# An antibody Fv against Sphingomonas PqqD

The target is coenzyme PQQ synthesis protein D (PqqD) from Sphingomonas, a small protein of the pyrroloquinoline quinone biosynthetic pathway. The site combines a long helix, which mixes charged and hydrophobic side chains, with a neighboring strand and nearby loops.

Target sequence: MHDDLLVTRGDGLLEAEVDGELMGLHIERGQAYGFNPTATRIWGLIAAPQTVTQLCETLSAEYEIEPDEVRGDVLALLRDLEGEGLVTLTPA

Starting Fv: VH: QVQLVQSGAEVKKPGASVKVSCKASGYDVTDYNTHWVRQAPGQGLEWMGETNSFIGTTTYNEKFKGKATMTRDTSTSTAYMELSSLRSEDTAVYYCTIRPILRRGKAYWGQGTLVTVSS VL: DIVMTQTPLSLSVTPGQPASISCRSSQSLVFSDDIDFLEWYLQKPGQSPKLLIYKASSRASGVPDRFSGSGSGTGFTLKISRVEAEDVGVYYCFQRLSRPGTFGGGTKLEIK

This is the structural model for those sequences.
Amino acid sequence: MHDDLLVTRGDGLLEAEVDGELMGLHIERGQAYGFNPTATRIWGLIAAPQTVTQLCETLSAEYEIEPDEVRGDVLALLRDLEGEGLVTLTPA
Amino acid sequence: QVQLVQSGAEVKKPGASVKVSCKASGYDVTDYNTHWVRQAPGQGLEWMGETNSFIGTTTYNEKFKGKATMTRDTSTSTAYMELSSLRSEDTAVYYCTIRPILRRGKAYWGQGTLVTVSS
Amino acid sequence: DIVMTQTPLSLSVTPGQPASISCRSSQSLVFSDDIDFLEWYLQKPGQSPKLLIYKASSRASGVPDRFSGSGSGTGFTLKISRVEAEDVGVYYCFQRLSRPGTFGGGTKLEIK
């Protein structure tokens, strides 16, 4: 059984949507973000906390990524979000 | 089918600037990150920084902050790296490389741009 | 910065024989789920680098199966089961777990 992670949005991002793409400003760090369509989709999916397994199921289907690759791809994207303080990863 | 074509070799004097271009074809530019890598003559590879299109950030190796400026023109699918206040130590081949945001088993490299800084 | 140390600095191999290249990182390259952010590249003479291995052990698209990667944490190995003339070049390991990404110093492979 995989050790799963719960993905939870971090606090402090001001959001605006322009033409279906999310723009954000982190209040405390002052860092601006321009989410691409994939990042915008992931952000929407974690409006409520999601496990990595749940995200992988959704993204594998939507982007037609082979199951044996999708977890590594998702974890790399989550590393980017976590490194910016946009999400937290905790044991599920 | 994916190709990256970089601008041609440049010879510059110390104190000048150079802007290297990297034009992409054959893929959807919204789904990749662009990295810049340099290789000084006879030396190994050195990561310079990344333009991350997933969340719209640019991250520099601290060594190159203030030296390099990385930008992108999505309408022409072209990435740029500008090097300022050139010194002879900036003589190197400069590569652009892209990694898809998903399906990360692919990597595409430009052919490299030689920048020579000499008096 | 994570320091990447490659050994050997060079090797000379008879065609058809195996080759092995080691890479050690100063920190573990595991992200929170046992995925190692370690890659291997080959730069053939006069060419741009090309990706061989990602996630420590997964072959990139179009890479022959004679190339394999192994290891986890801080120690990694690239193996070539049967070296061919076209495998000549400089091999680099690269970590992308933390920024700045860092390359190893390179291992030059030559045909004996």

HC and LC mark the antibody's heavy and light chains, each numbered sequentially, and residues without either label belong to the target. All structures and effects on binding come from computation, and none has been checked by experiment. Each round is compared with the current lead, initially the starting Fv.

## The loops around the site

Round 1 combines HC N52Y/I55S with LC D33W, for a large predicted loss. In the lead, HC Asn52 hydrogen-bonds to Asp80, HC Ile55 lies against Tyr33, Phe35 and Glu84, and LC Asp33 forms a salt bridge with Arg71. The variant cannot be placed reliably, so the damage is not traceable to any one change.

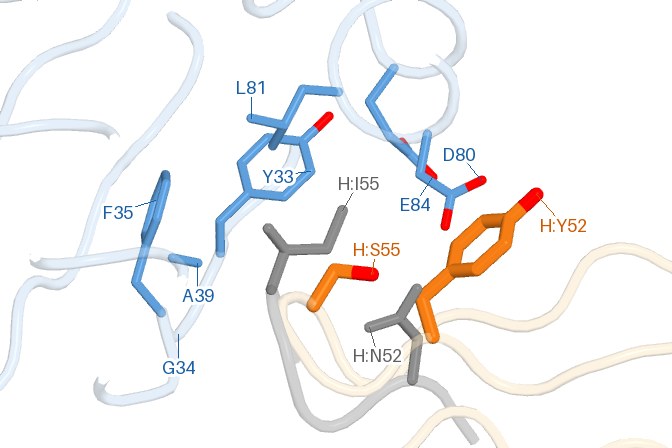
HC I55S/N52Y near target Tyr33, Phe35, Asp80 and Glu84, with old side chains in gray, new ones in orange and target residues in blue. These views use one predicted model apiece and draw its polar contacts as dashes; the description keeps to bonds found in a majority of the models.

Round 2, LC F31W/F37I/R96K, scores far below the lead. All three original residues meet Arg79, with LC Phe31 also reaching Leu75 and Leu89, and LC Phe37 reaching Ala76. Reshaping them together may spoil the fit around the helix, but there is no dependable pose to inspect.

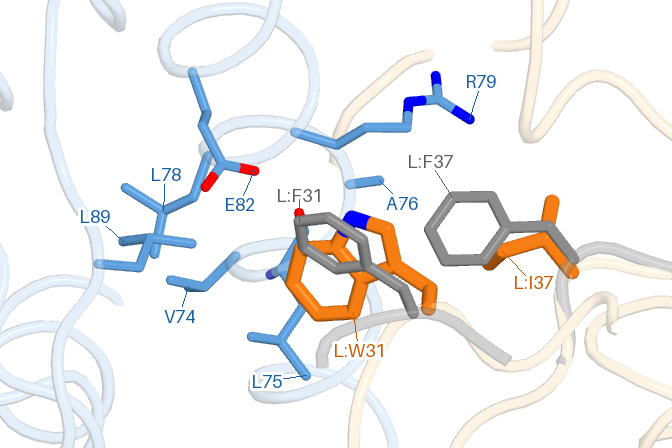
LC F31W/F37I laid onto the earlier design's pose, beside target Leu75, Ala76, Arg79 and Leu89.

In round 3, HC L102V alone is predicted to be very damaging. The leucine, in CDR-H3, nestles against Tyr63, Ile65 and Asp73. Valine is shorter and branches closer to the backbone, so it plausibly cannot fill the same space, although the resulting model is too uncertain to show this.

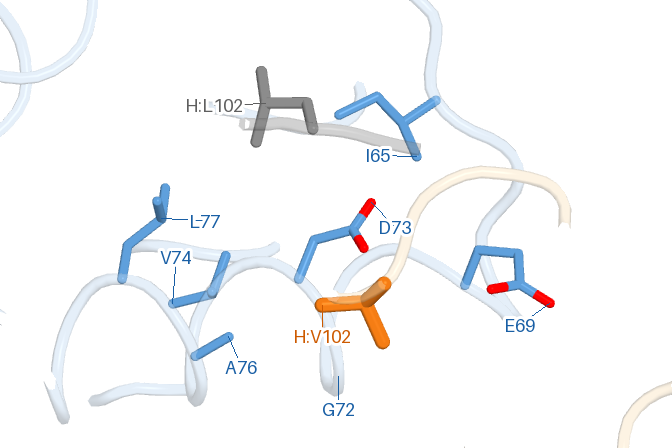
HC L102V laid onto the earlier design's pose, near target Ile65, Asp73 and Leu77.

## CDR-H2 and the pocket beside Asn36

Round 4 pairs HC F54W with LC Y54R/R99W and is expected to hurt badly. HC Phe54 occupies a largely hydrophobic pocket of Thr38, Ala39, Ile42, Leu77 and Leu81. Tryptophan keeps the backbone bond to Asn36 but lies against Ala76, Leu77 and Asp80, as if too large to enter. LC Arg54, in the framework, replaces tyrosine's hydrogen bond to Glu69 with a salt bridge, while LC Trp99 rests on Arg79 and gives up the salt bridge to Asp80. Any of these could contribute.

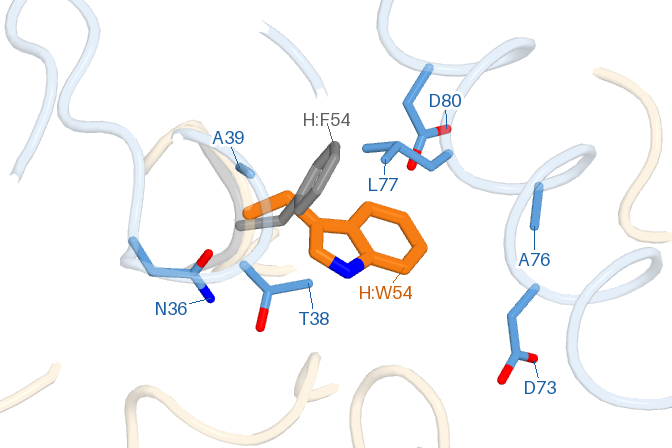
HC F54W among target Asn36, Ala39, Ala76, Leu77 and Asp80.

HC F54G/G56S/K106D, in round 5, brings a large predicted loss. It removes the ring from the pocket, adds a side chain where HC Gly56 pairs with the backbone of Gly34, and reverses a CDR-H3 charge that has no steady target partner. No credible pose emerges to separate these effects.

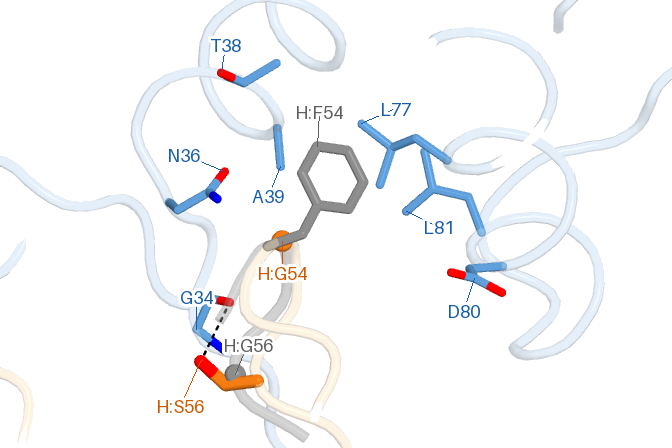
HC F54G/G56S near target Gly34, Asn36, Ala39 and Leu81.

Round 6, HC F54Y with LC F37V/R99K, also scores far below the lead. Tyrosine touches Asn36, Ala39 and Leu77 but misses Thr38, Ile42 and Leu81, perhaps because its hydroxyl is unwelcome deep in the pocket. Meanwhile LC Val37 loses hold of the helix, and LC Lys99 only grazes Asp80.

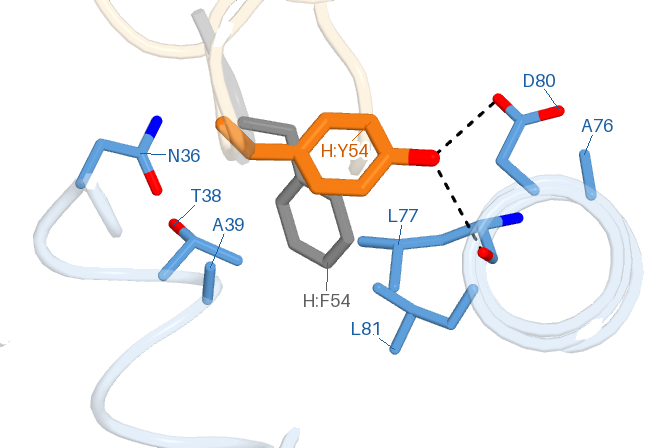
HC F54Y with target Asn36, Ala39, Leu77 and Leu81.

For round 7, HC S53L/I55W/R103K, the prediction is severe damage. HC Ser53 only brushes Gly34 and Asn36, and enlarging both it and HC Ile55 could crowd the strand edge. HC Arg103 hydrogen-bonds to the backbone of Tyr63 and Glu64, which lysine may not reproduce. Without a reliable pose, these remain guesses.

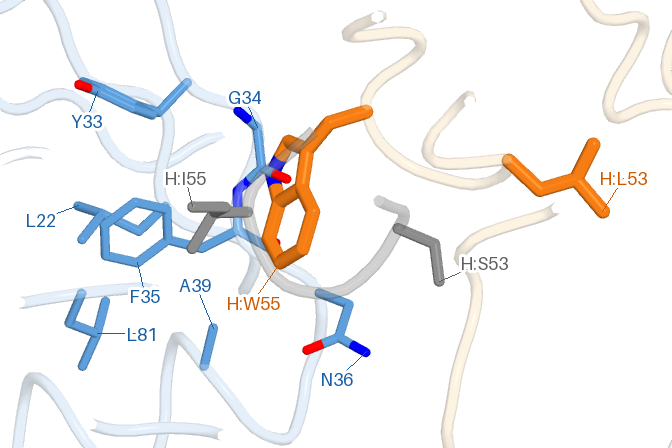
HC I55W/S53L laid onto the earlier design's pose, beside target Tyr33, Gly34, Phe35 and Asn36.

## Arg79 and the rim of the site

Round 8 makes the single change LC R96W, a predicted gain. The original CDR-L3 arginine makes a backbone hydrogen bond to Arg79 but puts its own positive charge close by. Tryptophan keeps that bond and packs against Arg79, so relief of repulsion and added packing are both likely contributors. LC Asp34 also gains contact with Leu75. This variant becomes the current lead.

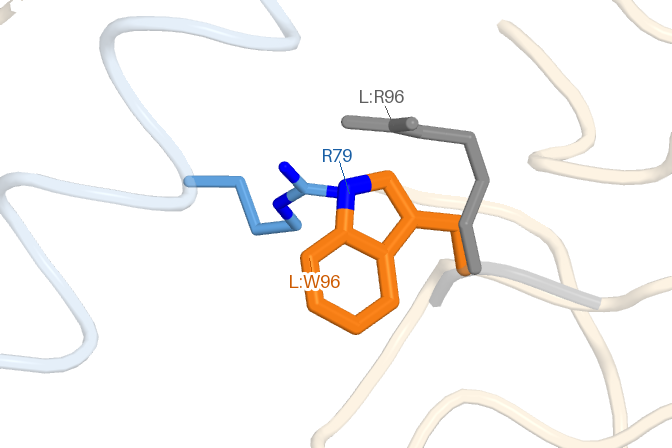
LC R96W next to target Arg79.

In round 9, HC F54A scores below the new lead. The backbone bond to Asn36 survives, but all of the ring's packing disappears, which probably explains the cost. HC Leu102 picks up a contact with Thr38 at the pocket's edge.

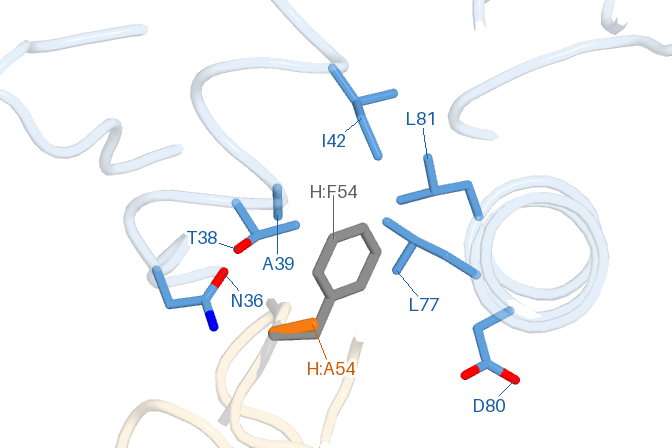
HC F54A at the pocket of target Thr38, Ala39, Ile42, Leu77 and Leu81.

Round 10, LC I35L, is predicted to be tolerated, with no real difference from the lead. Either side chain in this CDR-L1 position rests on Leu75. The salt bridge from LC Asp34 to Arg71 and CDR-H3 backbone bonds to Glu69 drop out at no apparent net cost. The lead keeps isoleucine.

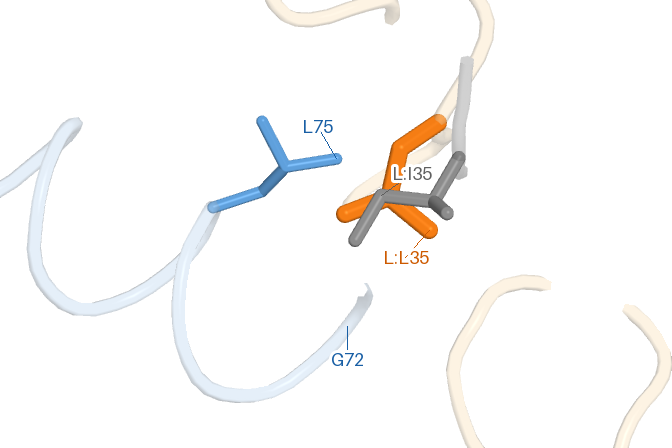
LC I35L beside target Gly72 and Leu75.

HC G56S, in round 11, scores level with the lead and is not carried forward. Serine preserves the backbone pairing with Gly34 and adds a side-chain hydrogen bond and some packing there. Lost contacts, from HC Ile55 to Glu84 and HC Arg104 to Glu69, may offset this.

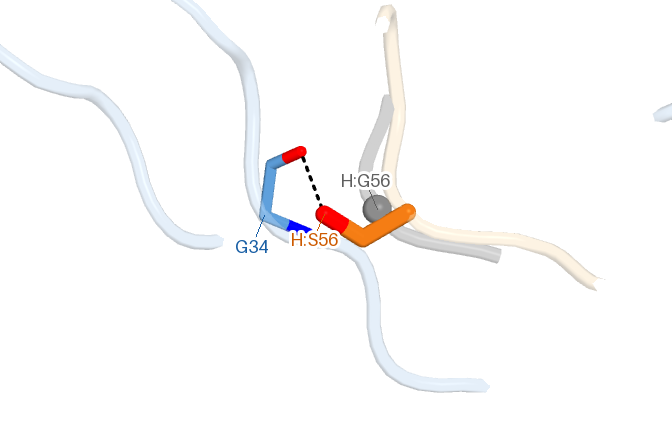
HC G56S against target Gly34.

## Along the helix

Round 12, HC N52H, is expected to hurt considerably. Histidine still hydrogen-bonds to Asp80, so that contact does not explain the result. HC Ile101 loses Thr38 and HC Leu102 loses Asp73, suggesting that the bulkier ring disturbs the neighboring CDR-H3.

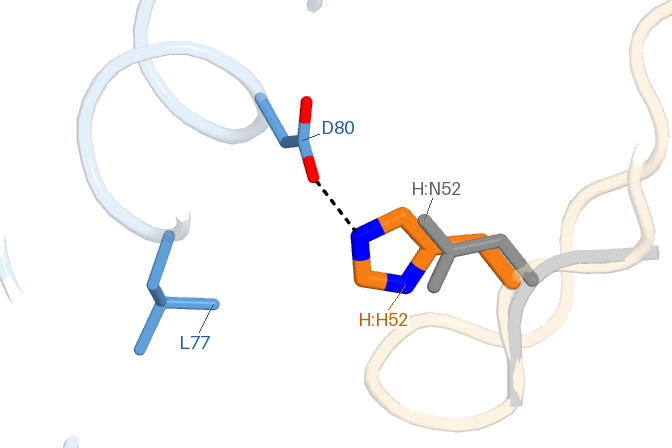
HC N52H near target Leu77 and Asp80.

Round 13 tests LC F37V by itself and gives a large predicted loss. Phenylalanine spans Ala76 and Arg79, whereas valine makes no lasting target contact, and CDR-H3 contacts with Thr38 and Glu69 also lapse. A broad ring seems necessary to reach the helix from here.

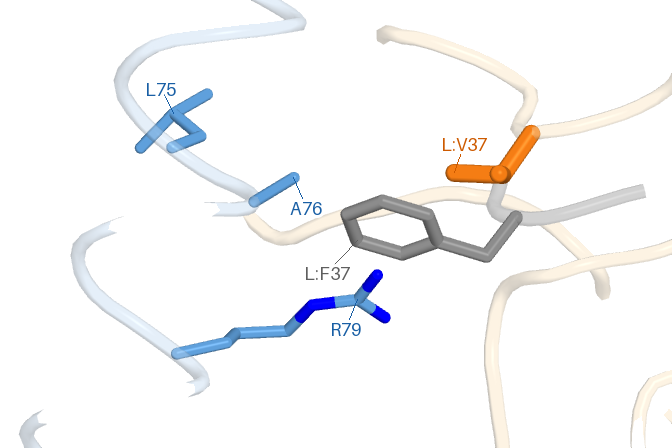
LC F37V opposite target Leu75, Ala76 and Arg79.

In round 14, HC S53N/T57W with LC F37V scores far below the lead. HC Thr57 normally lies on Tyr33, close to where HC Ser53 skims the strand. The variant has no trustworthy pose, and since LC F37V is already costly alone, little can be concluded about the HC changes.

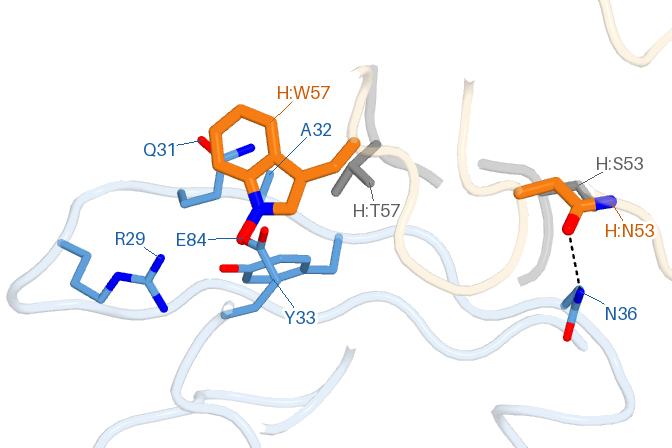
HC T57W/S53N near target Gln31, Tyr33 and Asn36.

## The pocket and the light-chain face

HC F54H, in round 15, is predicted to be highly damaging. Histidine keeps the backbone bond but packs only against Asn36 and Leu77, and HC Arg103 loses its contacts with Tyr63, Glu64 and Ile65. Since alanine costs less, a polar ring that fits poorly may be more disruptive than a vacant pocket.

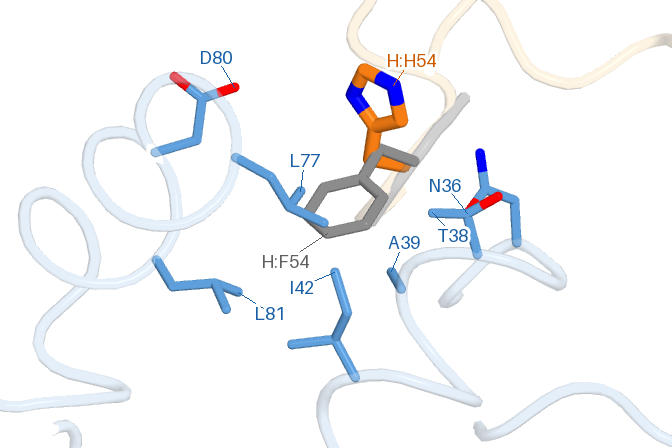
HC F54H with target Asn36, Ala39, Leu77 and Leu81.

Round 16 joins HC F54A with LC S32Y/W96L and is predicted to be advantageous, making it the current lead. In CDR-L1, LC Ser32 hardly reaches Leu5 and Leu89, while tyrosine packs against both and against Glu82, to which it also hydrogen-bonds. LC Leu96 loses tryptophan's packing on Arg79 but keeps the backbone bond and remains uncharged. HC Ala54 again retains only its bond to Asn36.

Because HC F54A alone is a predicted loss, the LC changes probably outweigh it. The new tyrosine contacts are an attractive explanation, but neither LC change is tested separately.

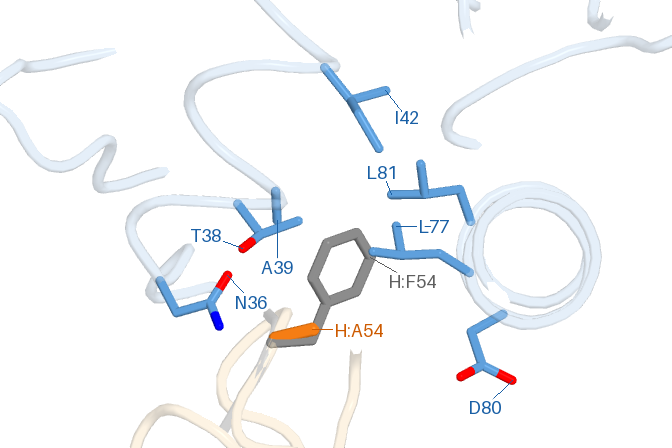
HC F54A facing target Asn36, Thr38, Ala39, Ile42, Leu77 and Leu81.

Round 17, HC I55L, is predicted to be neutral, and isoleucine stays. Leucine keeps the backbone bond to Gly34 and the packing on Phe35, while exchanging Glu84 for Asp80 and Leu81. This position appears to accept either aliphatic shape.

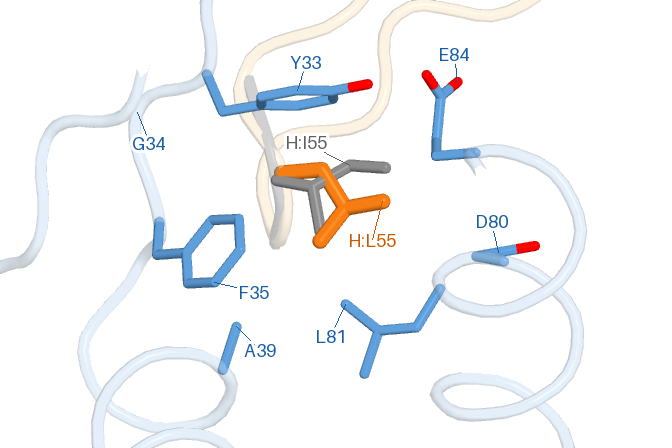
HC I55L among target Gly34, Phe35, Asp80, Leu81 and Glu84.

In round 18, LC F37L produces a large predicted loss. The lead's phenylalanine now covers Leu75, Ala76 and Arg79, and leucine holds none of them steadily. HC Arg104 also slips off Ala76, and LC Phe31 off Leu89. As with valine, hydrophobicity without the ring's reach seems insufficient.

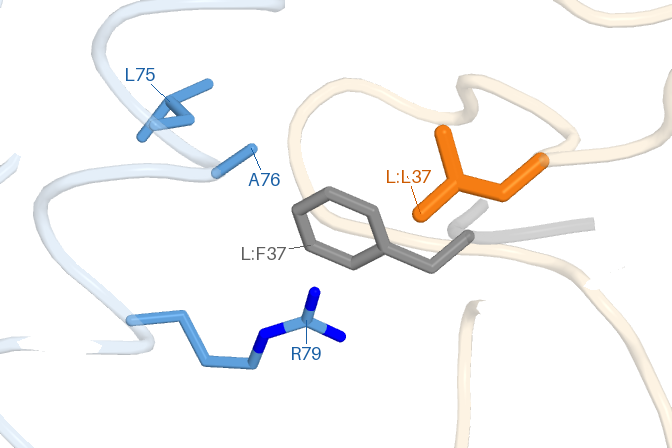
LC F37L opposite target Leu75, Ala76 and Arg79.

## What the PqqD site favors

The best design overall comes from round 16. It differs from the start by HC F54A and LC S32Y/R96L, scores far above it, and has a confidently modeled interface.

Final Fv: VH: QVQLVQSGAEVKKPGASVKVSCKASGYDVTDYNTHWVRQAPGQGLEWMGETNSAIGTTTYNEKFKGKATMTRDTSTSTAYMELSSLRSEDTAVYYCTIRPILRRGKAYWGQGTLVTVSS VL: DIVMTQTPLSLSVTPGQPASISCRSSQSLVFYDDIDFLEWYLQKPGQSPKLLIYKASSRASGVPDRFSGSGSGTGFTLKISRVEAEDVGVYYCFQLLSRPGTFGGGTKLEIK

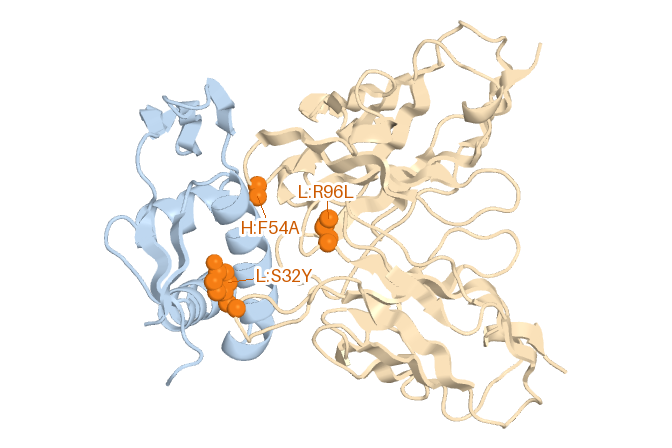
The whole final complex, with the target in pale blue, the binder in pale orange and side chains that differ from the start as orange spheres.

The predictions favor an aromatic CDR-L1 over the helix: phenylalanine at LC 37 against Leu75, Ala76 and Arg79, with LC Phe31 alongside. Tyrosine at LC 32 extends this surface to Leu5, Glu82 and Leu89, though its individual contribution is unknown. At LC 96, they favor an uncharged, hydrophobic side chain over arginine beside Arg79.

On the heavy chain, they favor a compact asparagine at HC 52 for Asp80 and a full-length leucine at HC 102 against Tyr63, Ile65 and Asp73. HC 54 to 56 pair with the backbone of Asn36 and Gly34, with room for isoleucine or leucine at HC 55 and glycine or serine at HC 56. At HC 54, phenylalanine is preferred in single changes, yet alanine can be accommodated alongside the LC changes.

The clearest things to avoid, by these predictions, are valine or leucine at LC 37, valine at HC 102, and histidine at HC 52 or 54. Tyrosine and tryptophan at HC 54 also look unpromising, though they appear only in combinations.